Client: The target is a bacterial 3-keto-disaccharide hydrolase domain-containing protein: MRSRRALTMIASVLMTASATPAWAQDIRLFNGKDLSGWEYFLVDEAAEMEDVWSVEDGILVVQGEPRGYLYTKADFESFRLVVEWRWPETPGNSGVLMRITGEPMMLPNSVEAQLQSGNAGDMYGFQGFKIGGDEERLSEIPRLHGWGLAKIEGNENEPGEWNRYDITVDGDRITLIVNGKKVNEATDCDVRPGRIGLQSEGGVIHFRTVTLTPLEGR

The starting minibinder is: MDDVLDELSIKYPDNKKLQDFVWQFMKKDENGKDVLVVTQKDLDKLPEKVRKDLIEVLKKHGVPLKIVD

Predicted starting complex, target first:
Amino acid sequence: MRSRRALTMIASVLMTASATPAWAQDIRLFNGKDLSGWEYFLVDEAAEMEDVWSVEDGILVVQGEPRGYLYTKADFESFRLVVEWRWPETPGNSGVLMRITGEPMMLPNSVEAQLQSGNAGDMYGFQGFKIGGDEERLSEIPRLHGWGLAKIEGNENEPGEWNRYDITVDGDRITLIVNGKKVNEATDCDVRPGRIGLQSEGGVIHFRTVTLTPLEGR
Amino acid sequence: MDDVLDELSIKYPDNKKLQDFVWQFMKKDENGKDVLVVTQKDLDKLPEKVRKDLIEVLKKHGVPLKIVD
């Protein structure tokens, strides 16, 4: 009877990596069914979450009034984030907020990937959230206590069509891809865990995908 | 409304509630121009100096104040 222990041990070691590590798995921040895992802020304290955010046929519908944002209960530091959005009616304003910290307020300490129709790809730091980048595209904005980094170019689809952000937040570097094209990159950004947010800031916006993949070690 | 928020952030850099007050009550008129629409009760919740400074800043930047009810 021949022993196959050495070959079996080698094969067993090679197969131990078959499971995907938890940090490599996608997290569906929006689950397509409800708003579990989310909290909210509205500037109108009398308004309720359901006045602004609802889920209809796998789509997150945001009314745009009152102003505020949904935000995750969980914190994330470095990640890839996929967001799909459209303006089903009149184009308006919203934003993807990342690394949100501190007490809720309309423009909290965070970095924004802009969703305003025509301006997707612009980036802003709010309330002291540092962003850096190409000096020709970077401006200090005193009311934000921060900076704006103008996109290199736009790549939004026609009004009413779906758009896709592929956002990479990797340590102090943030890269924005719109519909498959790199449109912005920030450097020297603040690095710390924080929440993900989706703004209500004017006009009805739809989201269908909000999916985060953590990045290890950055 | 950016001009109003800018000046208020200089006068009151730590007053987050004042910023949110402006965000809550700043509306657009039929021509798309900013107007602050409040009740007197809303205004009376602001400390007297803050209320007076807000009114002055609105006037300086040509933003009407509309008091309803």

Every structure and binding outcome here is predicted from a modeled interface, not measured.

In the first step, binder Asp2 forms a salt bridge with target Arg143, while binder Gln19 and Phe25 make no steady contact. What happens to binding if we go with D2Y, Q19M and F25Y?

Consultant: It is predicted to improve greatly, so this becomes the parent sequence for further substitutions. Tyr2 lies against target Arg143 and hydrogen-bonds to Asn93, while binder Asp6, Ser9 and Ile10 gain contacts with target Pro142 or Arg143. Met19 and Tyr25 stay uninvolved, so Tyr2 is the likeliest cause, though it isn't isolated.

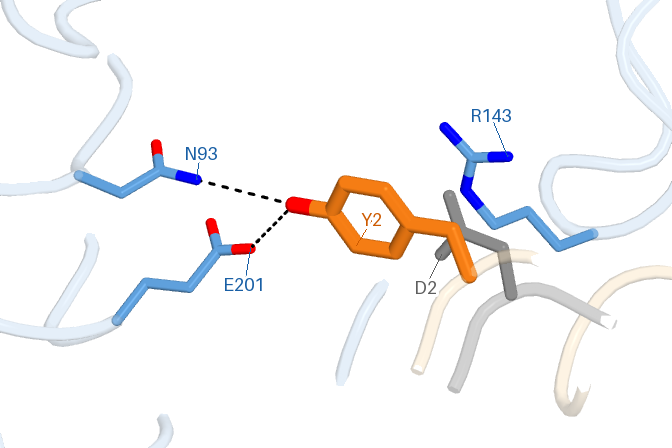
D2Y, with the old side chain gray, the new one orange, and target Asn93, Arg143 and Glu201 blue. Dashes in these pictures mark polar contacts in a single prediction; some don't hold up in repeat predictions, and the text doesn't count them.

Client: Gln24, in the binder's second helix, rests against target Val43 and Asp44. Does Q24L weaken the interaction?

Consultant: Yes, it weakens the modeled interaction. Leucine keeps both neighbors, but binder Asp20 loses touch with target Met105. A purely hydrophobic side chain may suit the charged Asp44 less well.

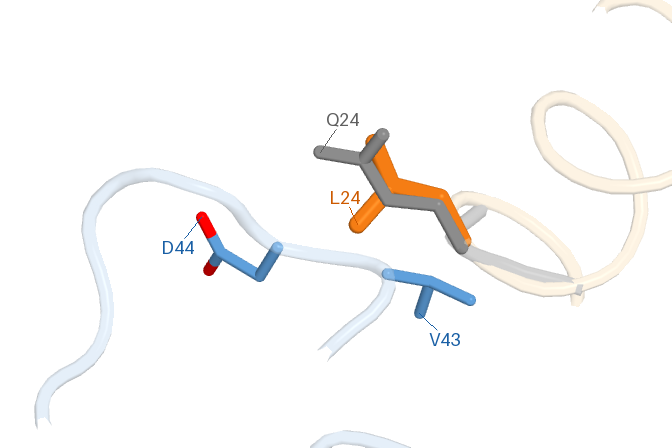
Q24L beside target Val43 and Asp44.

Client: In the binder's first helix, Tyr2, Leu5 and Asp6 all touch target Arg143, Asp6 through a salt bridge and a hydrogen bond to its backbone. Do Y2F, L5Y and D6A cost us anything?

Consultant: Yes, much predicted binding is lost, and no reliable bound arrangement emerges. Removing Tyr2's hydroxyl and Asp6's carboxylate probably strips out polar anchors, though added bulk at position 5 could also matter.

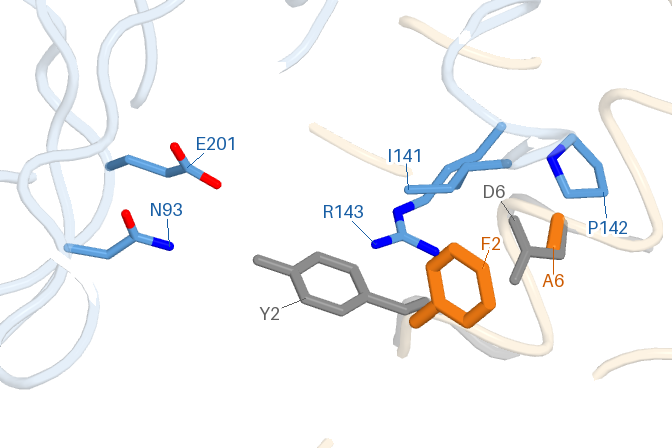
Y2F and D6A laid onto the parent's pose, near target Asn93, Pro142 and Arg143.

Client: Besides Asp6's hold on target Arg143, the backbone of binder loop residue Pro13 bonds to target His145, and binder Trp23 nestles against target Arg67, Met106, Leu107 and Glu201. Is the D6L, P13D, W23Y variant expected to keep, gain or lose binding?

Consultant: Likely to lose a great deal. The binder can't be placed with confidence. The missing salt bridge is one suspect, but three contact sites change at once.

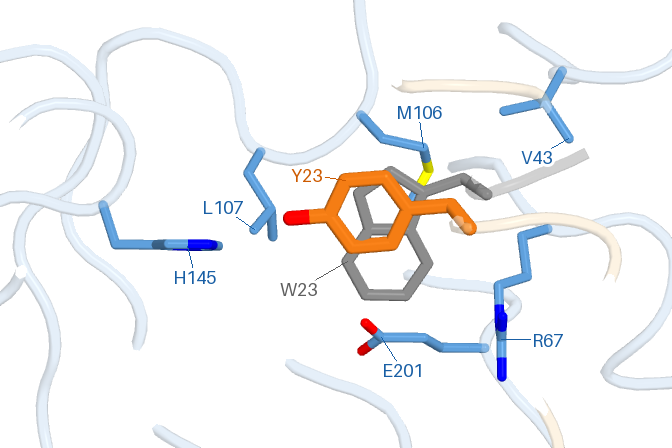
W23Y among target Arg67, Met106, Leu107 and Glu201.

Client: Binder Ser9 hydrogen-bonds to the target backbone at Pro142 and Arg143, while Trp23 and Gln24 meet the target around Arg67 and Val43. What happens with S9N, W23F and Q24F?

Consultant: Predicted binding gets far weaker, with no dependable pose. Larger side chains at 9 and 24 may crowd the interface, but this step can't separate the three substitutions.

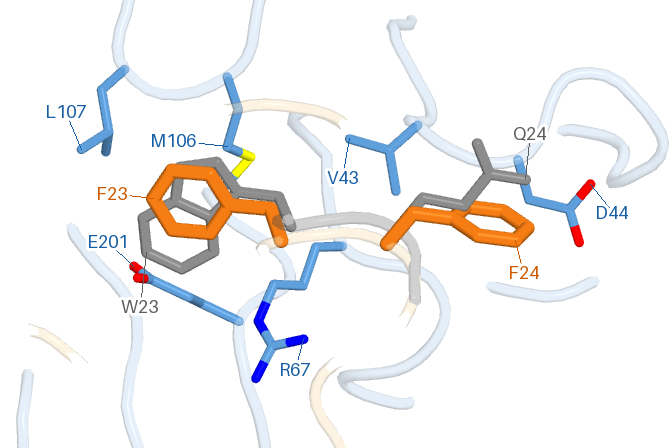
W23F and Q24F with target Val43, Asp44, Arg67 and Met106.

Client: Lys16, in the binder's second helix, leans on target Met105. Does K16Y weaken the interaction when combined with D6T and Q24H, at the positions facing target Arg143 and Asp44?

Consultant: Yes, severely in the prediction, which leaves the binder's placement uncertain. Threonine can't replace Asp6's charge, a plausible cause, although either new ring might contribute.

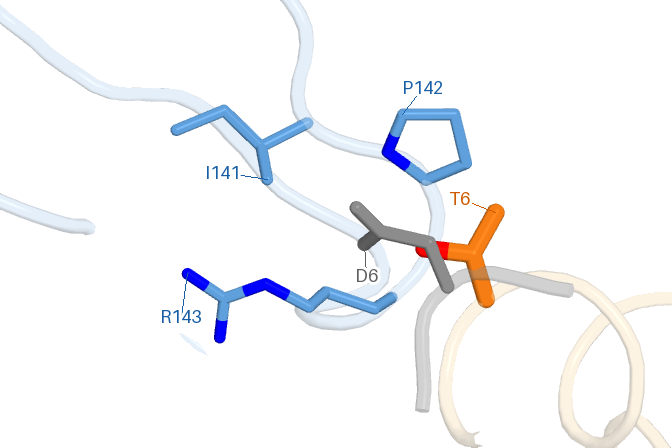
D6T beside target Ile141, Pro142 and Arg143.

Client: Binder Tyr2 bonds to target Asn93, and binder Ile10 touches target Pro142. Do Y2E and I10M cost us anything?

Consultant: Yes, the predicted loss is large. Glu2 forms a salt bridge with target Arg143 but lacks the Asn93 bond. Met10 has no steady contact, and binder Ser9 loses both bonds to the target backbone. Apparently a new charge pair can't make up for a poorly seated first helix.

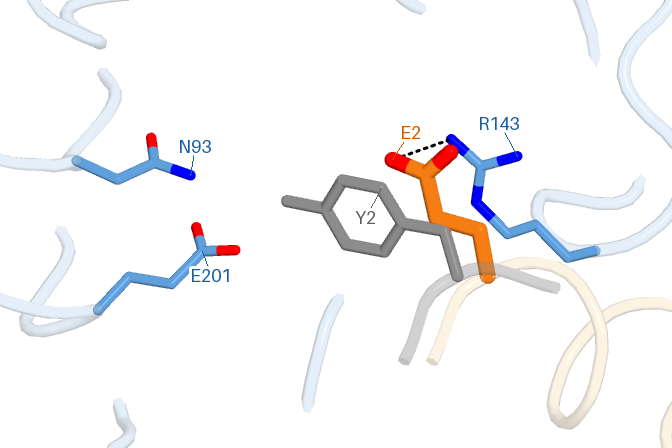
Y2E near target Asn93, Arg143 and Glu201.

Client: Is Y2H alone, replacing the tyrosine that meets target Asn93 and Arg143, expected to keep, gain or lose binding?

Consultant: Likely to lose heavily, with no trustworthy pose. This isolates position 2. Histidine's shorter ring probably can't both cover Arg143 and reach Asn93.

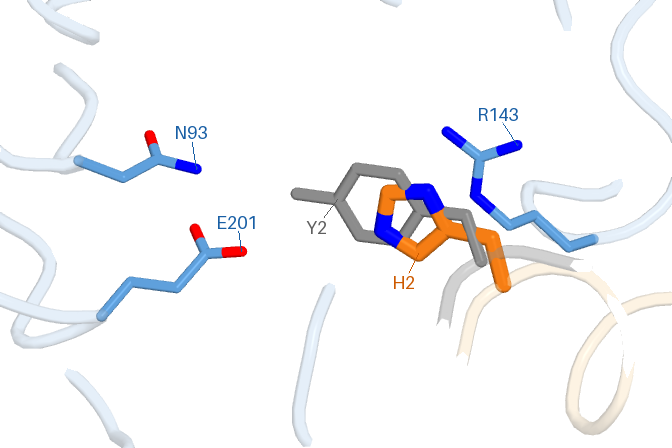
Y2H near target Asn93, Arg143 and Glu201.

Client: Asp20, in the binder's second helix, touches target Val43 and Met105 and hydrogen-bonds to the backbone of Met106. Binder Asp6 pairs with target Arg143. What happens if we go with D6I and D20L?

Consultant: Modeled binding gets much weaker, and no clear complex forms. Neither new side chain can hydrogen-bond, so each helix presumably loses an anchor.

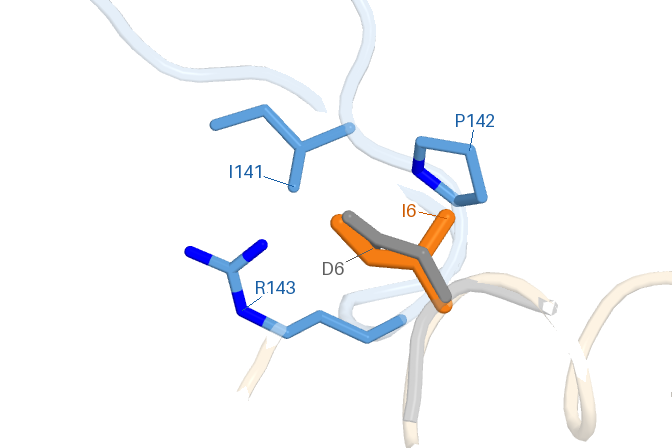
D6I laid onto the parent's pose, beside target Ile141, Pro142 and Arg143.

Client: Binder Ser9 bonds to the target backbone, Gln24 touches target Val43 and Asp44, and His61, in the binder's fourth helix, has no steady contact. Do S9A, Q24E and H61F weaken the interaction?

Consultant: Yes, the predicted interaction weakens. Ala9 rests on target Pro142 and binder Met19 reaches target Arg143, but Glu24 puts a negative charge near target Asp44. That repulsion is a reasonable suspect, though it isn't tested alone.

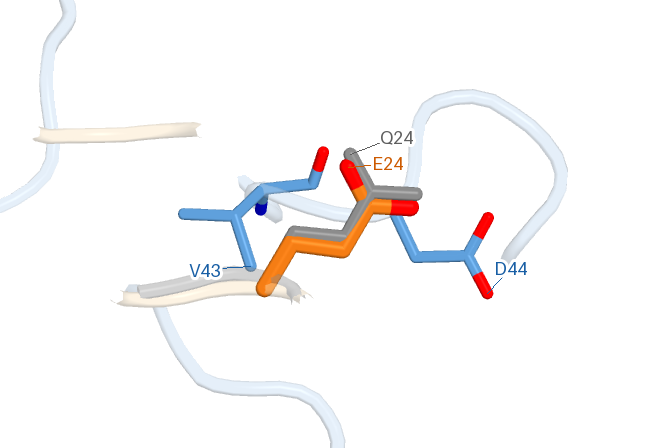
Q24E beside target Val43 and Asp44.

Client: Binder Ile10 sits against target Pro142, and binder Asp20 bonds to target Met106. Do I10V and D20S cost us anything?

Consultant: Yes, a lot of predicted binding. Neither replacement keeps a steady contact, and binder Ser9's hydrogen bonds disappear, as does Asp6's packing against target Pro142. The smaller side chains seem too short to reach.

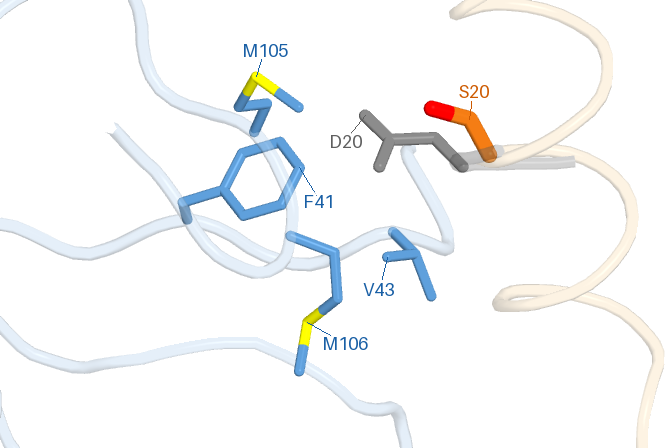
D20S with target Phe41, Val43, Met105 and Met106.

Client: Lys27, on the binder's first strand, only grazes target Glu65, while Asp6 grips target Arg143. Should the D6A, K27S variant keep, gain or lose binding?

Consultant: It is expected to lose much of it, and its position is unresolved. Since Lys27 makes so little contact in this parent, losing Asp6 is the likelier cause.

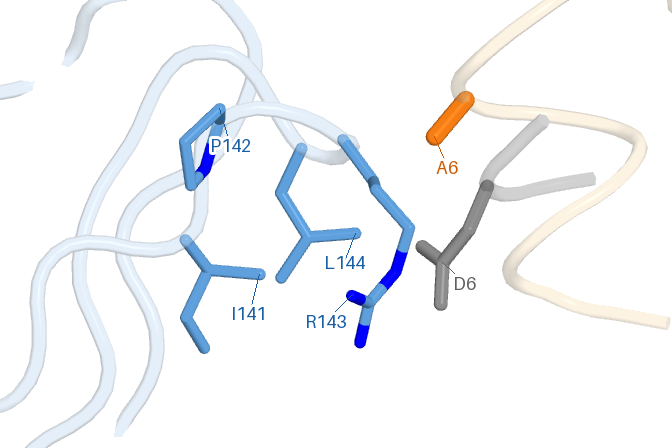
D6A beside target Pro142, Arg143 and Leu144.

Client: What happens with D20K alone, replacing the aspartate that bonds to the backbone of target Met106?

Consultant: Computed binding falls sharply, leaving no convincing pose. Lysine is longer, oppositely charged and unable to accept a hydrogen bond from a backbone NH, any of which could explain it.

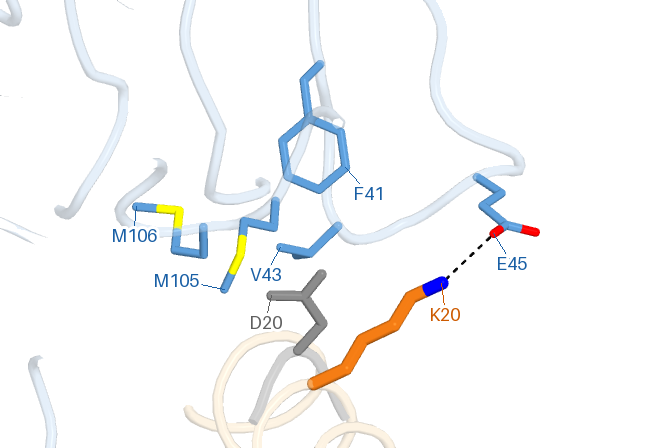
D20K with target Val43, Glu45, Met105 and Met106.

Client: Binder Lys16 lies against target Met105. Does K16H weaken the interaction?

Consultant: No, the modeled interaction tightens, and this becomes the parent sequence. His16 touches the same Met105, so the contacts don't explain the gain. A compact ring may simply fit methionine better than a flexible, charged chain.

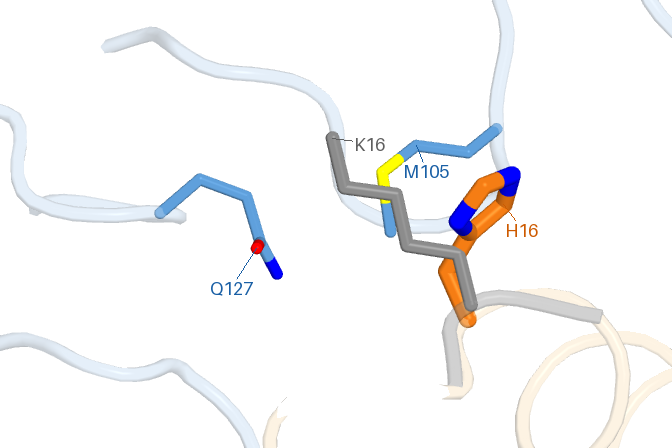
K16H near target Met105 and Gln127.

Client: In this parent, binder Lys27 forms a salt bridge with target Glu65, and Asp20 still bonds to target Met106. Do D20N and K27R cost us anything?

Consultant: Yes, predicted binding drops steeply, with no reliable placement. Arginine keeps the positive charge, whereas asparagine removes the negative one. That suggests position 20 needs its carboxylate, though K27R can't be cleared.

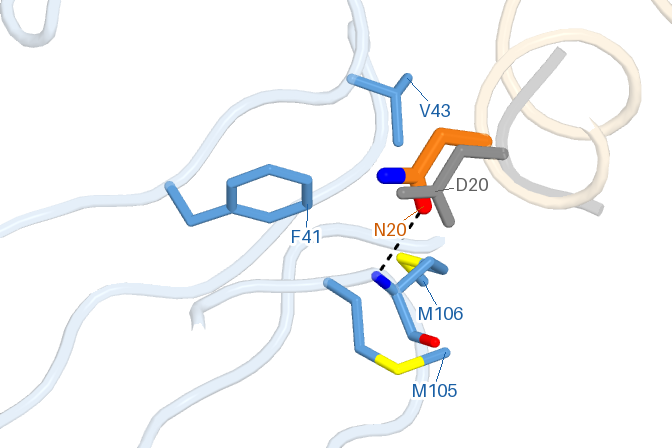
D20N with target Phe41, Val43, Met105 and Met106.

Client: Binder Met19 and second-strand Leu36 lack steady contacts, while Gln24 meets target Val43 and Asp44. Is the M19Q, Q24I, L36F variant expected to keep, gain or lose binding?

Consultant: Likely to lose a great deal. Gln19 brushes target Arg143 and binder Trp23 picks up target Val43, but Ile24 loses target Asp44. Binder Asp20 lets go of target Met105 and Met106, and Ser9 loses its bond to target Arg143. Branched isoleucine may shift the second helix, though its role isn't isolated.

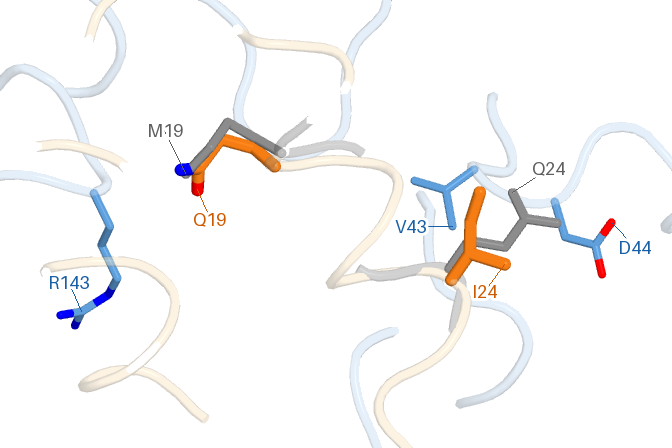
Q24I and M19Q with target Val43, Asp44 and Arg143.

Client: Binder Pro13 bonds through its backbone to target His145, and Gln24 lies on target Val43 and Asp44. What happens with P13N and Q24N?

Consultant: Binding is predicted to get far weaker, and the pose is uncertain. Losing proline may loosen the loop, and the shorter amide at 24 may fall short of its neighbors.

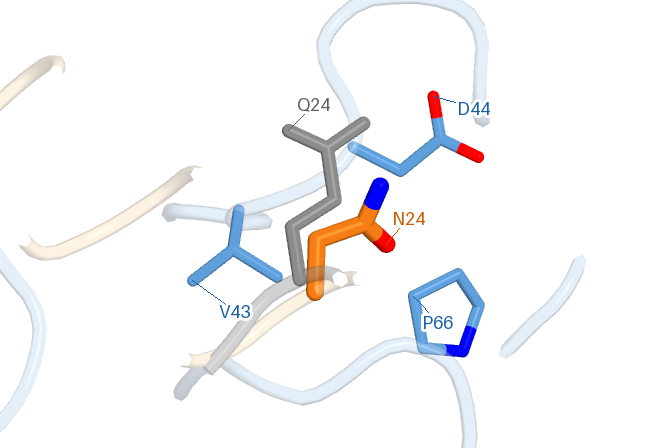
Q24N near target Val43, Asp44 and Pro66.

Client: Binder Ser9 bonds to the backbone of target Pro142 and Arg143, and binder Trp23 contacts target Arg67, Met106, Leu107 and Glu201. Do S9A and W23F weaken the interaction?

Consultant: No, the predicted interaction tightens, and both are kept. Ala9 trades the hydrogen bonds for packing against target Pro142, and binder Met19 reaches target Arg143. Phe23 gives up target Glu201 but keeps the rest, including its backbone bond to Arg67. Alanine may steady the helix, or the smaller ring may fit better. Each also appears in a losing step, which casts suspicion on its companions there.

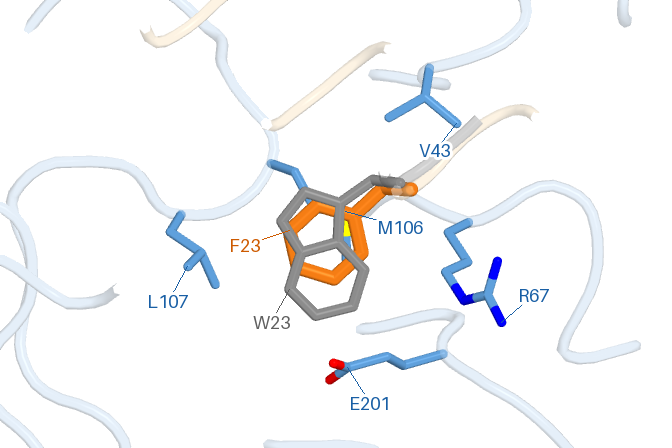
W23F among target Arg67, Met106, Leu107 and Glu201.

Client: Which design is best overall?

Consultant: That last one, predicted to bind far better than the start, with a confidently modeled interface. It carries D2Y, S9A, K16H, Q19M, W23F and F25Y: MYDVLDELAIKYPDNHKLMDFVFQYMKKDENGKDVLVVTQKDLDKLPEKVRKDLIEVLKKHGVPLKIVD

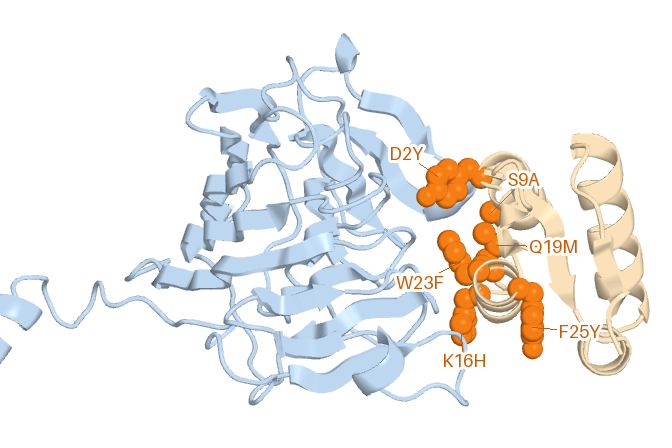
The final complex, with the target pale blue, the binder pale orange and side chains that differ from the start as orange spheres.

Client: So what does this target want from a binder?

Consultant: The predictions favor a first helix seated on target Pro142 and Arg143. On the binder, that means tyrosine at 2, reaching target Asn93 and Glu201, aspartate at 6 for the salt bridge, a small residue at 9 and isoleucine at 10.

Along the second helix, they favor His16 against target Met105, Asp20 bonded to the backbone of target Met106, Phe23 against target Arg67, Met106 and Leu107, and neutral, polar Gln24 beside target Asp44. Backbone bonds from binder Pro13 and Met26, and Lys27's salt bridge to target Glu65, round out the interface.

They disfavor replacing Tyr2, removing either aspartate, or putting a hydrophobic or acidic residue at 24. Single substitutions support the importance of positions 2, 16, 20 and 24; the other preferences are inferred from combined changes and contacts.